# Reshaping an antibody against ferrous iron transport protein A

The target is ferrous iron transport protein A from Bacillota: MEGAKMPLRMAPLGEEVEIRRLAADEKVKRHLENLGLAVGQRVTVLSAEGGAVILRVKDGRMALDRQMSAGIFI

The starting antibody Fv, numbered sequentially along its heavy (HC) and light (LC) chains: VH: EVTLKESGPALVKPTQTLTLTCTFSGFSGDPSKIKAGWIRQPPGKALEWLANILRRDKKIYNPSLKNRLTISKDTSKNQVVLTMTNMDPVDTATYYCARIFHKLLGVWGQGTMVTVSS VL: DIQMTQSPSSLSASVGDRVTITCLASEDNDLLIAWYQQKPGKAPKLLIYANKFLHSGVPSRFSGSGSGTDYTLTISSLQPEDFATYYCQQDYNGRITFGGGTKVEIK

In silico complex, binder last:
């Protein structure tokens, strides 16, 4: 079985999950990593309505639009 | 590796309370982290979701049946329990439990037929 | 809550046929749809998750697609073991709804 095949939006709300793959070009991948969303990082999805995702990473919150969240797999 | 088995009464009378158990086998993790759901299917009819129990004992019920359903965990027995009050002949169905992984029902029990009849 | 209207309710097809099954969501909430196969007397089995990803062990003749309100399951070349009932499923805010099912029968 290959690595993660679940898009971030499949995460149950309020439960901590681990980022297992970033499926994006190098520029987008670097941007996600600079936001603290690297492979191995644990995040909590607080909202996933309409394809947009609100995450908690450590004590901070951030919003990802549909395109950014679509490249993150758990 | 993980398997589920439903058990409980096969026949109940109208107005009685149904209690079903779902026993997990092959689960090696912390039993309190078990996430499970219950789904029923009347003979020849569609699947109907009943309830989920998630981590930290979070419970979500089908709104149309909310006042009749209770879901709980018995972690000492690796079990998830569904109770449904005021049974009626229209509740005759096969009842399934399923393991929840993320938002998916990935592993299902074999199901148990429940008949509600005088 | 979001209703899933599945069509057709039944169909007859021959081995080798291309079969398409549709679920229509009552609202455009950018859903992540799962598809299940159920044979008589058996529990459902997961086929497709998140609209288009095949579950482990599912043959490549199965595919899923869709967005907005329209979601489809396609069997590109129907095999004898594919005669079954198929259900779509959505999960929105923790509440699960299944479609009404599509029975695929031998013509």
């Amino acid at each position: 079985m290959e690595g993660a095949k679940m898009p971030l939006r499949m995460a149950p709300l309020g439960e901590e999950v681990e980022i297992r793959r970033l499926a994006a070009d190098e520029k987008v991948k670097r941007h996600l990593e600079n936001l603290g969303l690297a492979v191995g990082q644990r995040v909590t999805v607080l909202s996933a309505e309409g394809g947009a995702v609100i995450l908690r990473v450590k004590d901070g919150r951030m919003a990802l639009d549909r395109q950014m969240s679509a490249g993150i797999f758990i | 590796e993980v398997t589920l088995k439903e058990s409980g009464p096969a026949l109940v009378k109208p107005t009685q309370t149904l209690t079903l158990t779902c026993t997990f086998s092959g689960f090696s993790g912390d039993p309190s982290k078990i996430k499970a759901g219950w789904i029923r299917q009347p003979p020849g009819k569609a699947l109907e979701w009943l309830a989920n129990i998630l981590r930290r004992d979070k419970k979500i019920y089908n709104p149309s049946l909310k006042n009749r359903l209770t879901i709980s965990k018995d972690t000492s027995k690796n079990q998830v329990v569904l109770t449904m009050t005021n049974m009626d002949p229209v509740d005759t169905a096969t009842y399934y439990c399923a393991r929840i992984f993320h938002k998916l029902l990935g592993v299902w029990g074999q199901g148990t037929m429940v008949t509600v009849s005088s | 809550d979001i209703q899933m209207t599945q069509s057709p309710s039944s169909l007859s097809a021959s081995v080798g046929d291309r079969v398409t099954i549709t679920c229509l969501a009552s609202e455009d909430n950018d859903l992540l749809i799962a598809w299940y196969q159920q044979k008589p007397g058996k529990a459902p089995k997961l086929l497709i998750y998140a609209n288009k990803f095949l579950h482990s062990g599912v043959p490549s003749r199965f595919s899923g697609s869709g967005s907005g309100t329209d979601y489809t399951l396609t069997i590109s070349s129907l095999q004898p073991e594919d005669f079954a009932t198929y259900y779509c499923q959505q999960d929105y805010n923790g509440r699960i709804t299944f479609g009404g099912g599509t029975k695929v029968e031998i013509k």

All structures and outcomes here come from model predictions rather than experiments.

## Trial 1

Phenylalanine goes in place of HC His102, which rests against target Met6, Pro12 and Ile74. The change is predicted to strengthen binding and enters the parent sequence, the design that later changes build on. Phe102 keeps Met6 and Ile74, whose greasy side chains probably prefer a nonpolar ring.

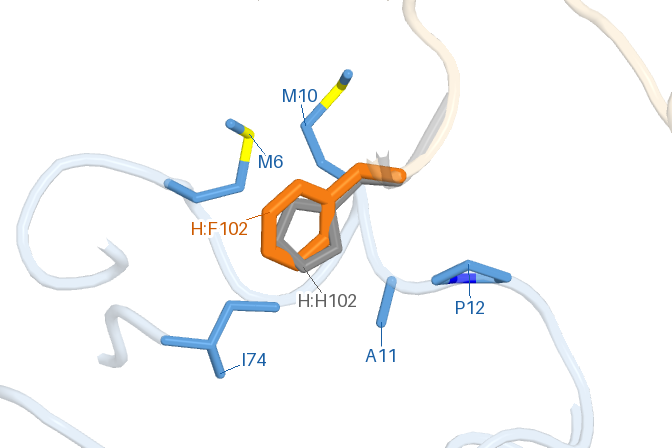
Phenylalanine (orange) in place of HC His102 (gray), with target Met6, Pro12 and Ile74 (blue). Only one of the repeated predictions is pictured each time, with dashes for its possible hydrogen bonds; the text follows the consensus of the predictions, so the two can differ.

## Trial 2

Tyrosine replaces HC Phe102, beside target Met6 and Ile74, and phenylalanine replaces LC Tyr49, which touches target Lys5 and Met6 and hydrogen-bonds to the Lys5 backbone. The pair comes out behind in the prediction and is dropped. Tyr102 adds target Met10 and Pro12, but Phe49 keeps only Met6. The lost hydrogen bond may outweigh the extra packing.

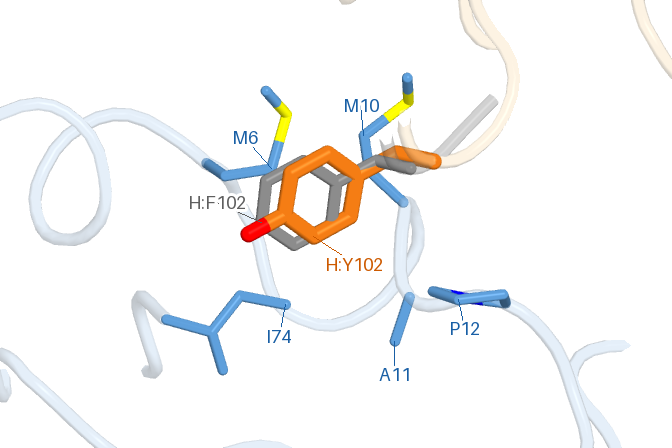
Tyrosine in place of HC Phe102, with target Met6, Met10, Pro12 and Ile74.

## Trial 3

Leucine replaces HC Arg55, salt-bridged to target Glu15, and arginine replaces HC Lys103, which touches target Met10 and hydrogen-bonds to the Arg9 backbone. The result is expected to be a stronger binder and becomes the parent sequence. Leu55 lies against Glu15 without the bridge, while Arg103 keeps lysine's contacts and adds Ala11. Its broader tip may fit better, though either change could be responsible.

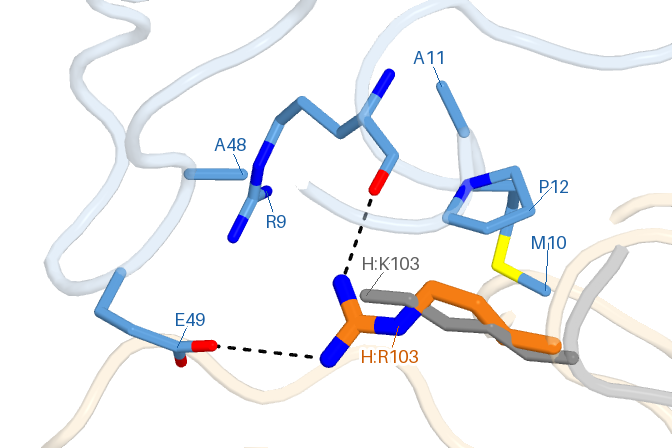
Arginine in place of HC Lys103, with target Arg9, Met10 and Ala11.

## Trial 4

Histidine returns in place of HC Phe102, near target Met6, Pro12 and Ile74, and lysine in place of HC Arg103, which spans target Arg9 to Ala11. This is predicted to weaken binding, so the parent sequence stands. His102 loses Pro12 and Lys103 loses Ala11, suggesting that the larger pair covers this patch better.

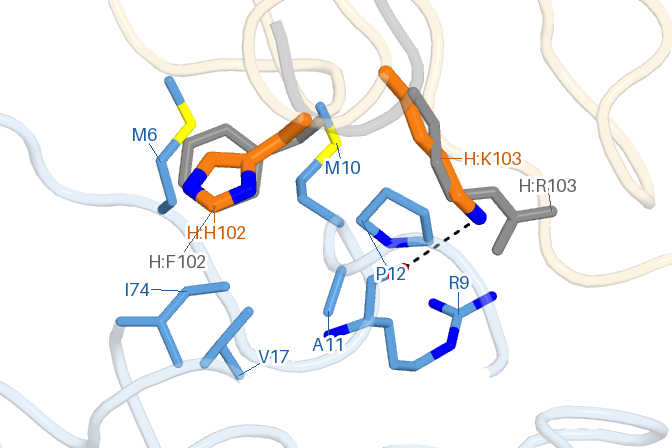
Histidine and lysine in place of HC Phe102 and Arg103, with target Met6, Ala11 and Pro12.

## Trial 5

Aspartate replaces HC Gly106 and leucine replaces LC His55, neither of which steadily touches the target. The variant comes out ahead in the prediction, and both changes stay. Both new side chains reach target Met1, as does LC Tyr49, so gathering around the target's first residue plausibly helps.

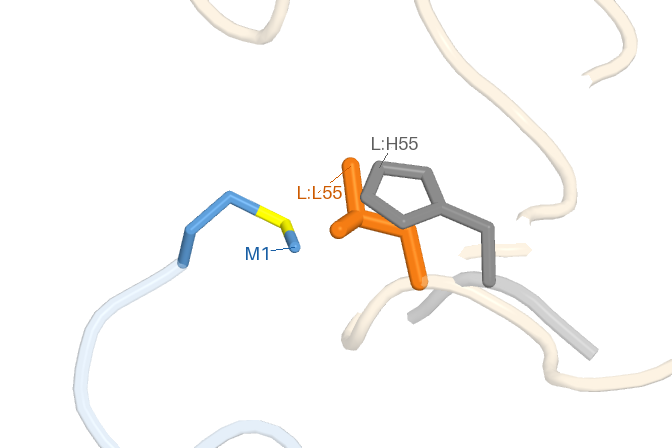
Leucine in place of LC His55, with target Met1.

## Trial 6

Asparagine replaces HC Arg56, hydrogen-bonded to the target's Gly14 backbone; glutamine replaces HC Phe102, against target Met6, Met10 and Ile74; and phenylalanine replaces HC Asp106, against target Met1. A much weaker binder is expected, and none is kept. Asn56 and Phe106 find no steady partner, and Gln102 holds only Met6, perhaps because an amide suits the greasy patch poorly.

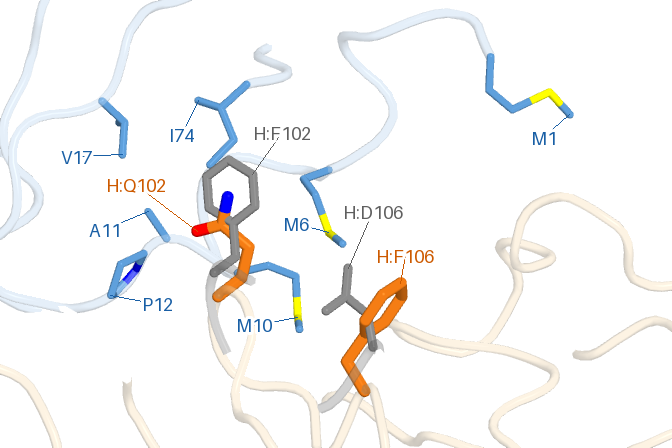
Glutamine and phenylalanine in place of HC Phe102 and Asp106, with target Met1, Met6 and Ile74.

## Trial 7

Leucine, tyrosine and asparagine go in place of HC Phe101, Phe102 and Arg103. On the target, the first touches Met1 and Met6, the second Met6, Met10 and Ile74, and the third Arg9 through Pro12. The set comes out far behind in the prediction and is discarded. Tyr102 keeps its partners, but Leu101 loses Met6 and Asn103 makes only a hydrogen bond to the Met10 backbone. The shorter side chains probably lack reach.

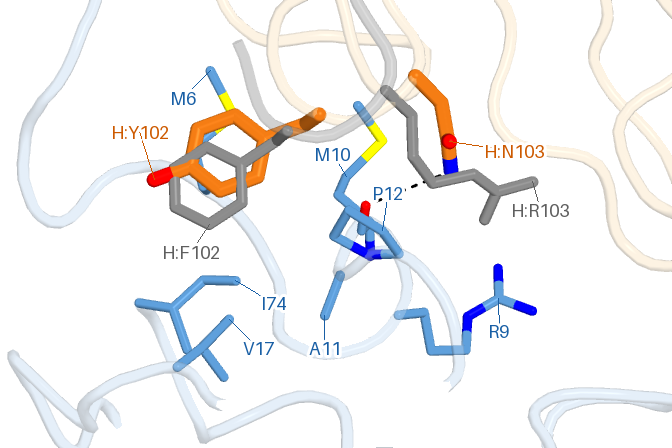
Tyrosine and asparagine in place of HC Phe102 and Arg103, with target Arg9, Met10 and Ile74.

## Trial 8

Tyrosines replace HC Phe102, on target Met6, Met10 and Ile74, and HC Asp106, on target Met1. The prediction comes out about level, and the parent sequence is unchanged. Tyr102 trades Met10 for Pro12, while Tyr106 still meets Met1. Tyrosine seems tolerable at 102, unless the two changes offset each other.

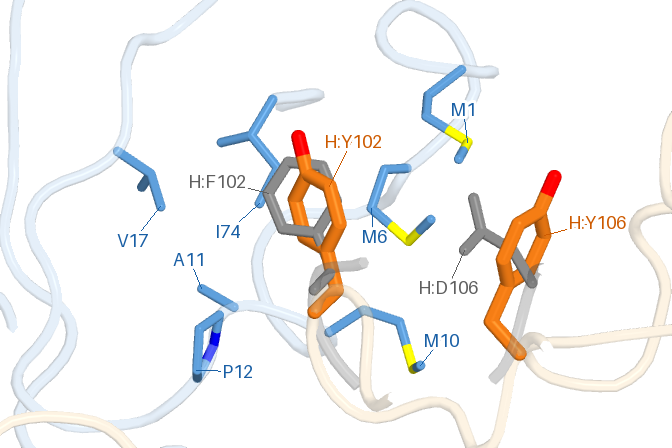
Tyrosines in place of HC Phe102 and Asp106, with target Met1, Met6, Pro12 and Ile74.

## Trial 9

Asparagines replace HC Lys35, salt-bridged to target Glu15, and HC Phe102, on target Met6, Met10 and Ile74. Together they are predicted to weaken binding greatly and are left out. Asn35 has no lasting contact, Asn102 retains only Met6, and HC Asp106 and LC Leu55 release target Met1. Losing the charge pair and the ring could both matter.

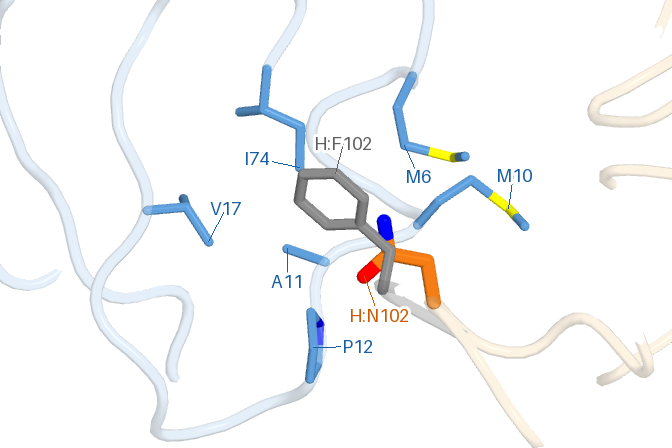
Asparagine in place of HC Phe102, with target Met6, Met10 and Ile74.

## Trial 10

Lysine replaces HC Leu55, beside target Glu15; tyrosine replaces HC Phe102, on the greasy patch; and methionine replaces HC Arg103, along target Arg9 to Pro12. This design is expected to be a weaker binder and is set aside. Lys55 gains a salt bridge to Glu15, but Tyr102 loses target Met10, and Met103 loses Ala11 and the Arg9 hydrogen bond. The bridge apparently cannot compensate.

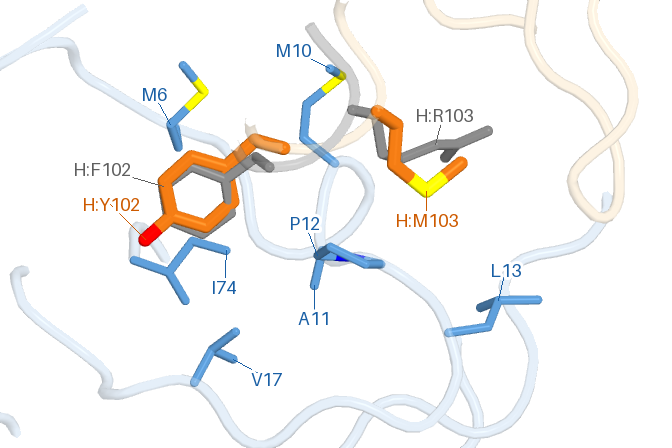
Tyrosine and methionine in place of HC Phe102 and Arg103, with target Met10, Ala11 and Pro12.

## Trial 11

Tyrosine replaces HC Phe101, on target Met1 and Met6; methionine replaces LC Leu32, on target Arg9 and Met10; and tyrosine replaces LC Phe53, on target Lys5, Pro7 and Phe73. The trio is predicted to strengthen binding and joins the parent sequence.

Met32 keeps its partners, Tyr101 loses Met6 and Tyr53 loses Phe73, which does not explain the gain. The cause may lie nearby: LC Asn29 now hydrogen-bonds to target Arg9 and Gly50, and LC Asp28 takes over the salt bridge to target Arg66 from LC Asp30.

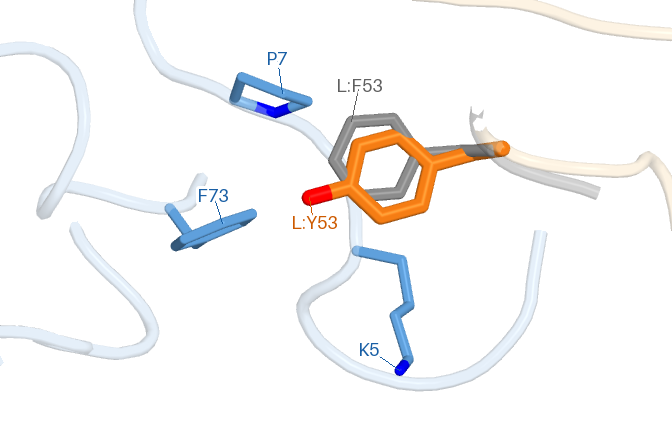
Tyrosine in place of LC Phe53, with target Lys5, Pro7 and Phe73.

## Trial 12

Isoleucines replace HC Lys58, which grazes target Leu13, and LC Asn29, bonded to target Arg9 and Gly50, while arginine replaces LC Asn93, hydrogen-bonded to target Glu49. In the prediction this falls far behind the parent sequence, which stays. No new residue holds a steady contact, even arginine despite Glu49's opposite charge. The lost hydrogen bonds are a likely cause.

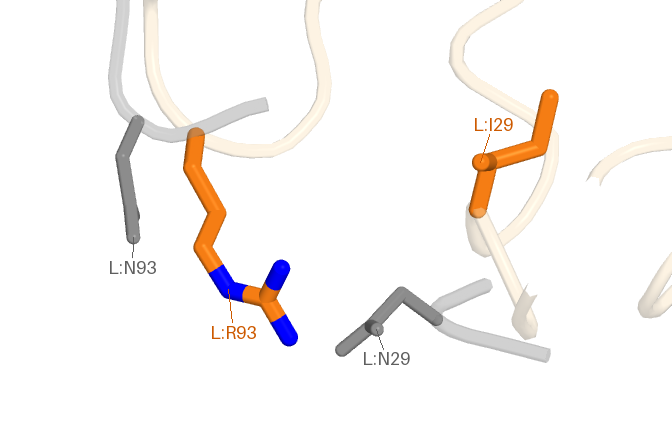
Isoleucine and arginine in place of LC Asn29 and Asn93, with the old binder laid onto the new pose.

## Trial 13

Tyrosine replaces HC Lys35, salt-bridged to target Glu15, and phenylalanine replaces HC Tyr101, against target Met1. The changes are predicted to weaken binding sharply, and neither is retained. Phe101 keeps Met1, Tyr35 hydrogen-bonds to Glu15, and HC Lys33 picks up the bridge. However, HC Arg103 and LC Asn29 lose their hydrogen bonds to the target, suggesting that the bulky ring at 35 shifts the fit.

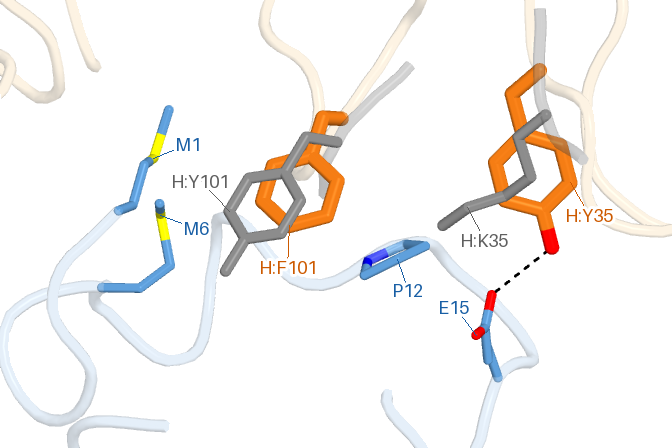
Tyrosine and phenylalanine in place of HC Lys35 and Tyr101, with target Met1 and Glu15.

## Trial 14

Proline replaces HC Phe102, on target Met6 and Ile74; glutamate replaces LC Asp28, paired with target Arg66; and leucine replaces LC Tyr49, on target Met1, Lys5 and Met6. The variant is expected to be a far weaker binder and goes no further. Its placement is too uncertain to read contacts from, though removing two interface rings may contribute.

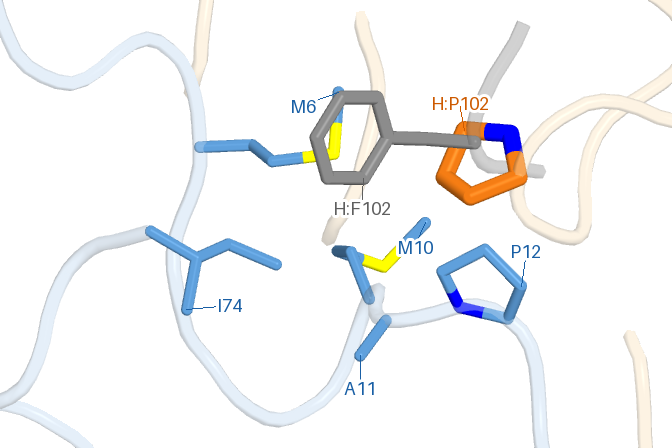
Proline in place of HC Phe102, with target Met6, Met10 and Ile74.

## Trial 15

Isoleucine alone replaces LC Asn29, which hydrogen-bonds through its backbone to target Arg9 and through its side chain to the Gly50 backbone. It comes out far behind in the prediction and is not adopted. Ile29 makes no steady contact, HC Arg103 loses its Arg9 bond, and the bridge to target Arg66 moves back to LC Asp30. Asparagine's amide probably helps position the loop, and its loss could account for trial 12.

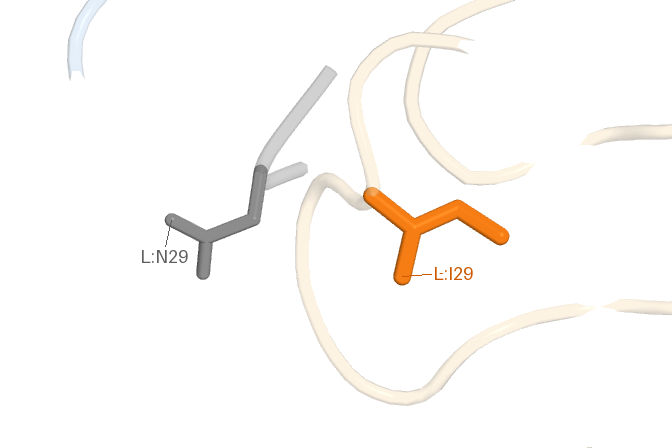
Isoleucine in place of LC Asn29, with the old binder laid onto the new pose.

## Trial 16

Arginine replaces HC Tyr101, on target Met1; isoleucine replaces LC Tyr49, on target Met1, Lys5 and Met6; and methionine replaces LC Tyr92, on target Glu49. This is predicted to weaken binding greatly, leaving the parent sequence intact. No reliable arrangement emerges, so contacts cannot explain the result.

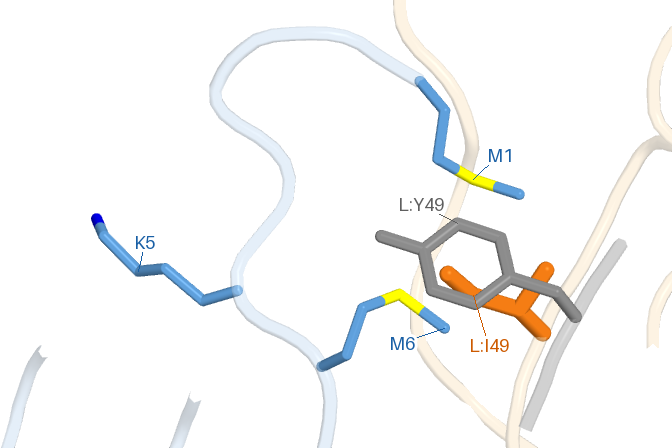
Isoleucine in place of LC Tyr49, with target Met1, Lys5 and Met6.

## What the predictions favor

The best design comes from trial 11 and is expected to be a far stronger binder than the start, with a confidently modelled interface. It carries HC Leu55, Tyr101, Phe102, Arg103 and Asp106, plus LC Met32, Tyr53 and Leu55.

Its sequence: VH: EVTLKESGPALVKPTQTLTLTCTFSGFSGDPSKIKAGWIRQPPGKALEWLANILLRDKKIYNPSLKNRLTISKDTSKNQVVLTMTNMDPVDTATYYCARIYFRLLDVWGQGTMVTVSS VL: DIQMTQSPSSLSASVGDRVTITCLASEDNDLMIAWYQQKPGKAPKLLIYANKYLLSGVPSRFSGSGSGTDYTLTISSLQPEDFATYYCQQDYNGRITFGGGTKVEIK

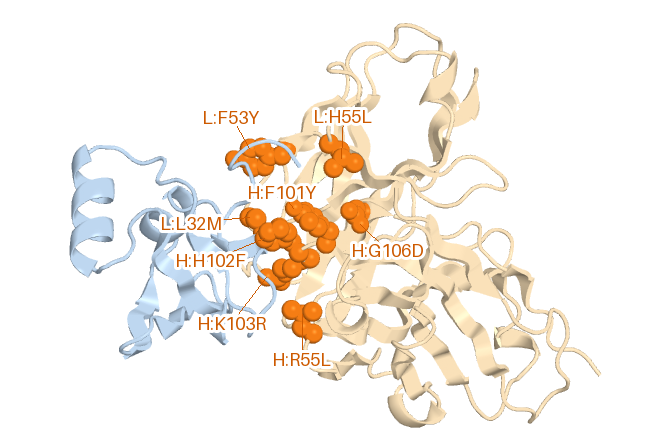
The final complex, with the target pale blue, the binder pale orange and changed side chains as orange spheres.

The predictions favor a hydrophobic center: phenylalanine at HC 102 against target Met6 and Ile74, with HC Leu104 and LC Met32 on target Met10. HC Tyr101 and LC Leu55 extend the packing to target Met1.

Around that center, they favor well-placed polar groups. HC Arg103, LC Tyr49 and LC Asn29 hydrogen-bond to the target backbone at Arg9, Lys5 and Gly50, respectively. HC Lys35 supplies a positive charge for target Glu15, while LC Asp28 and Asp30 meet target Arg66 and Arg9.

The clearest thing to avoid is isoleucine at LC 29. Designs also fall behind when they lose the aromatic ring at HC 102, or replace HC Lys35, HC Arg103 or LC Tyr49, although those changes always come with others, leaving their individual costs uncertain.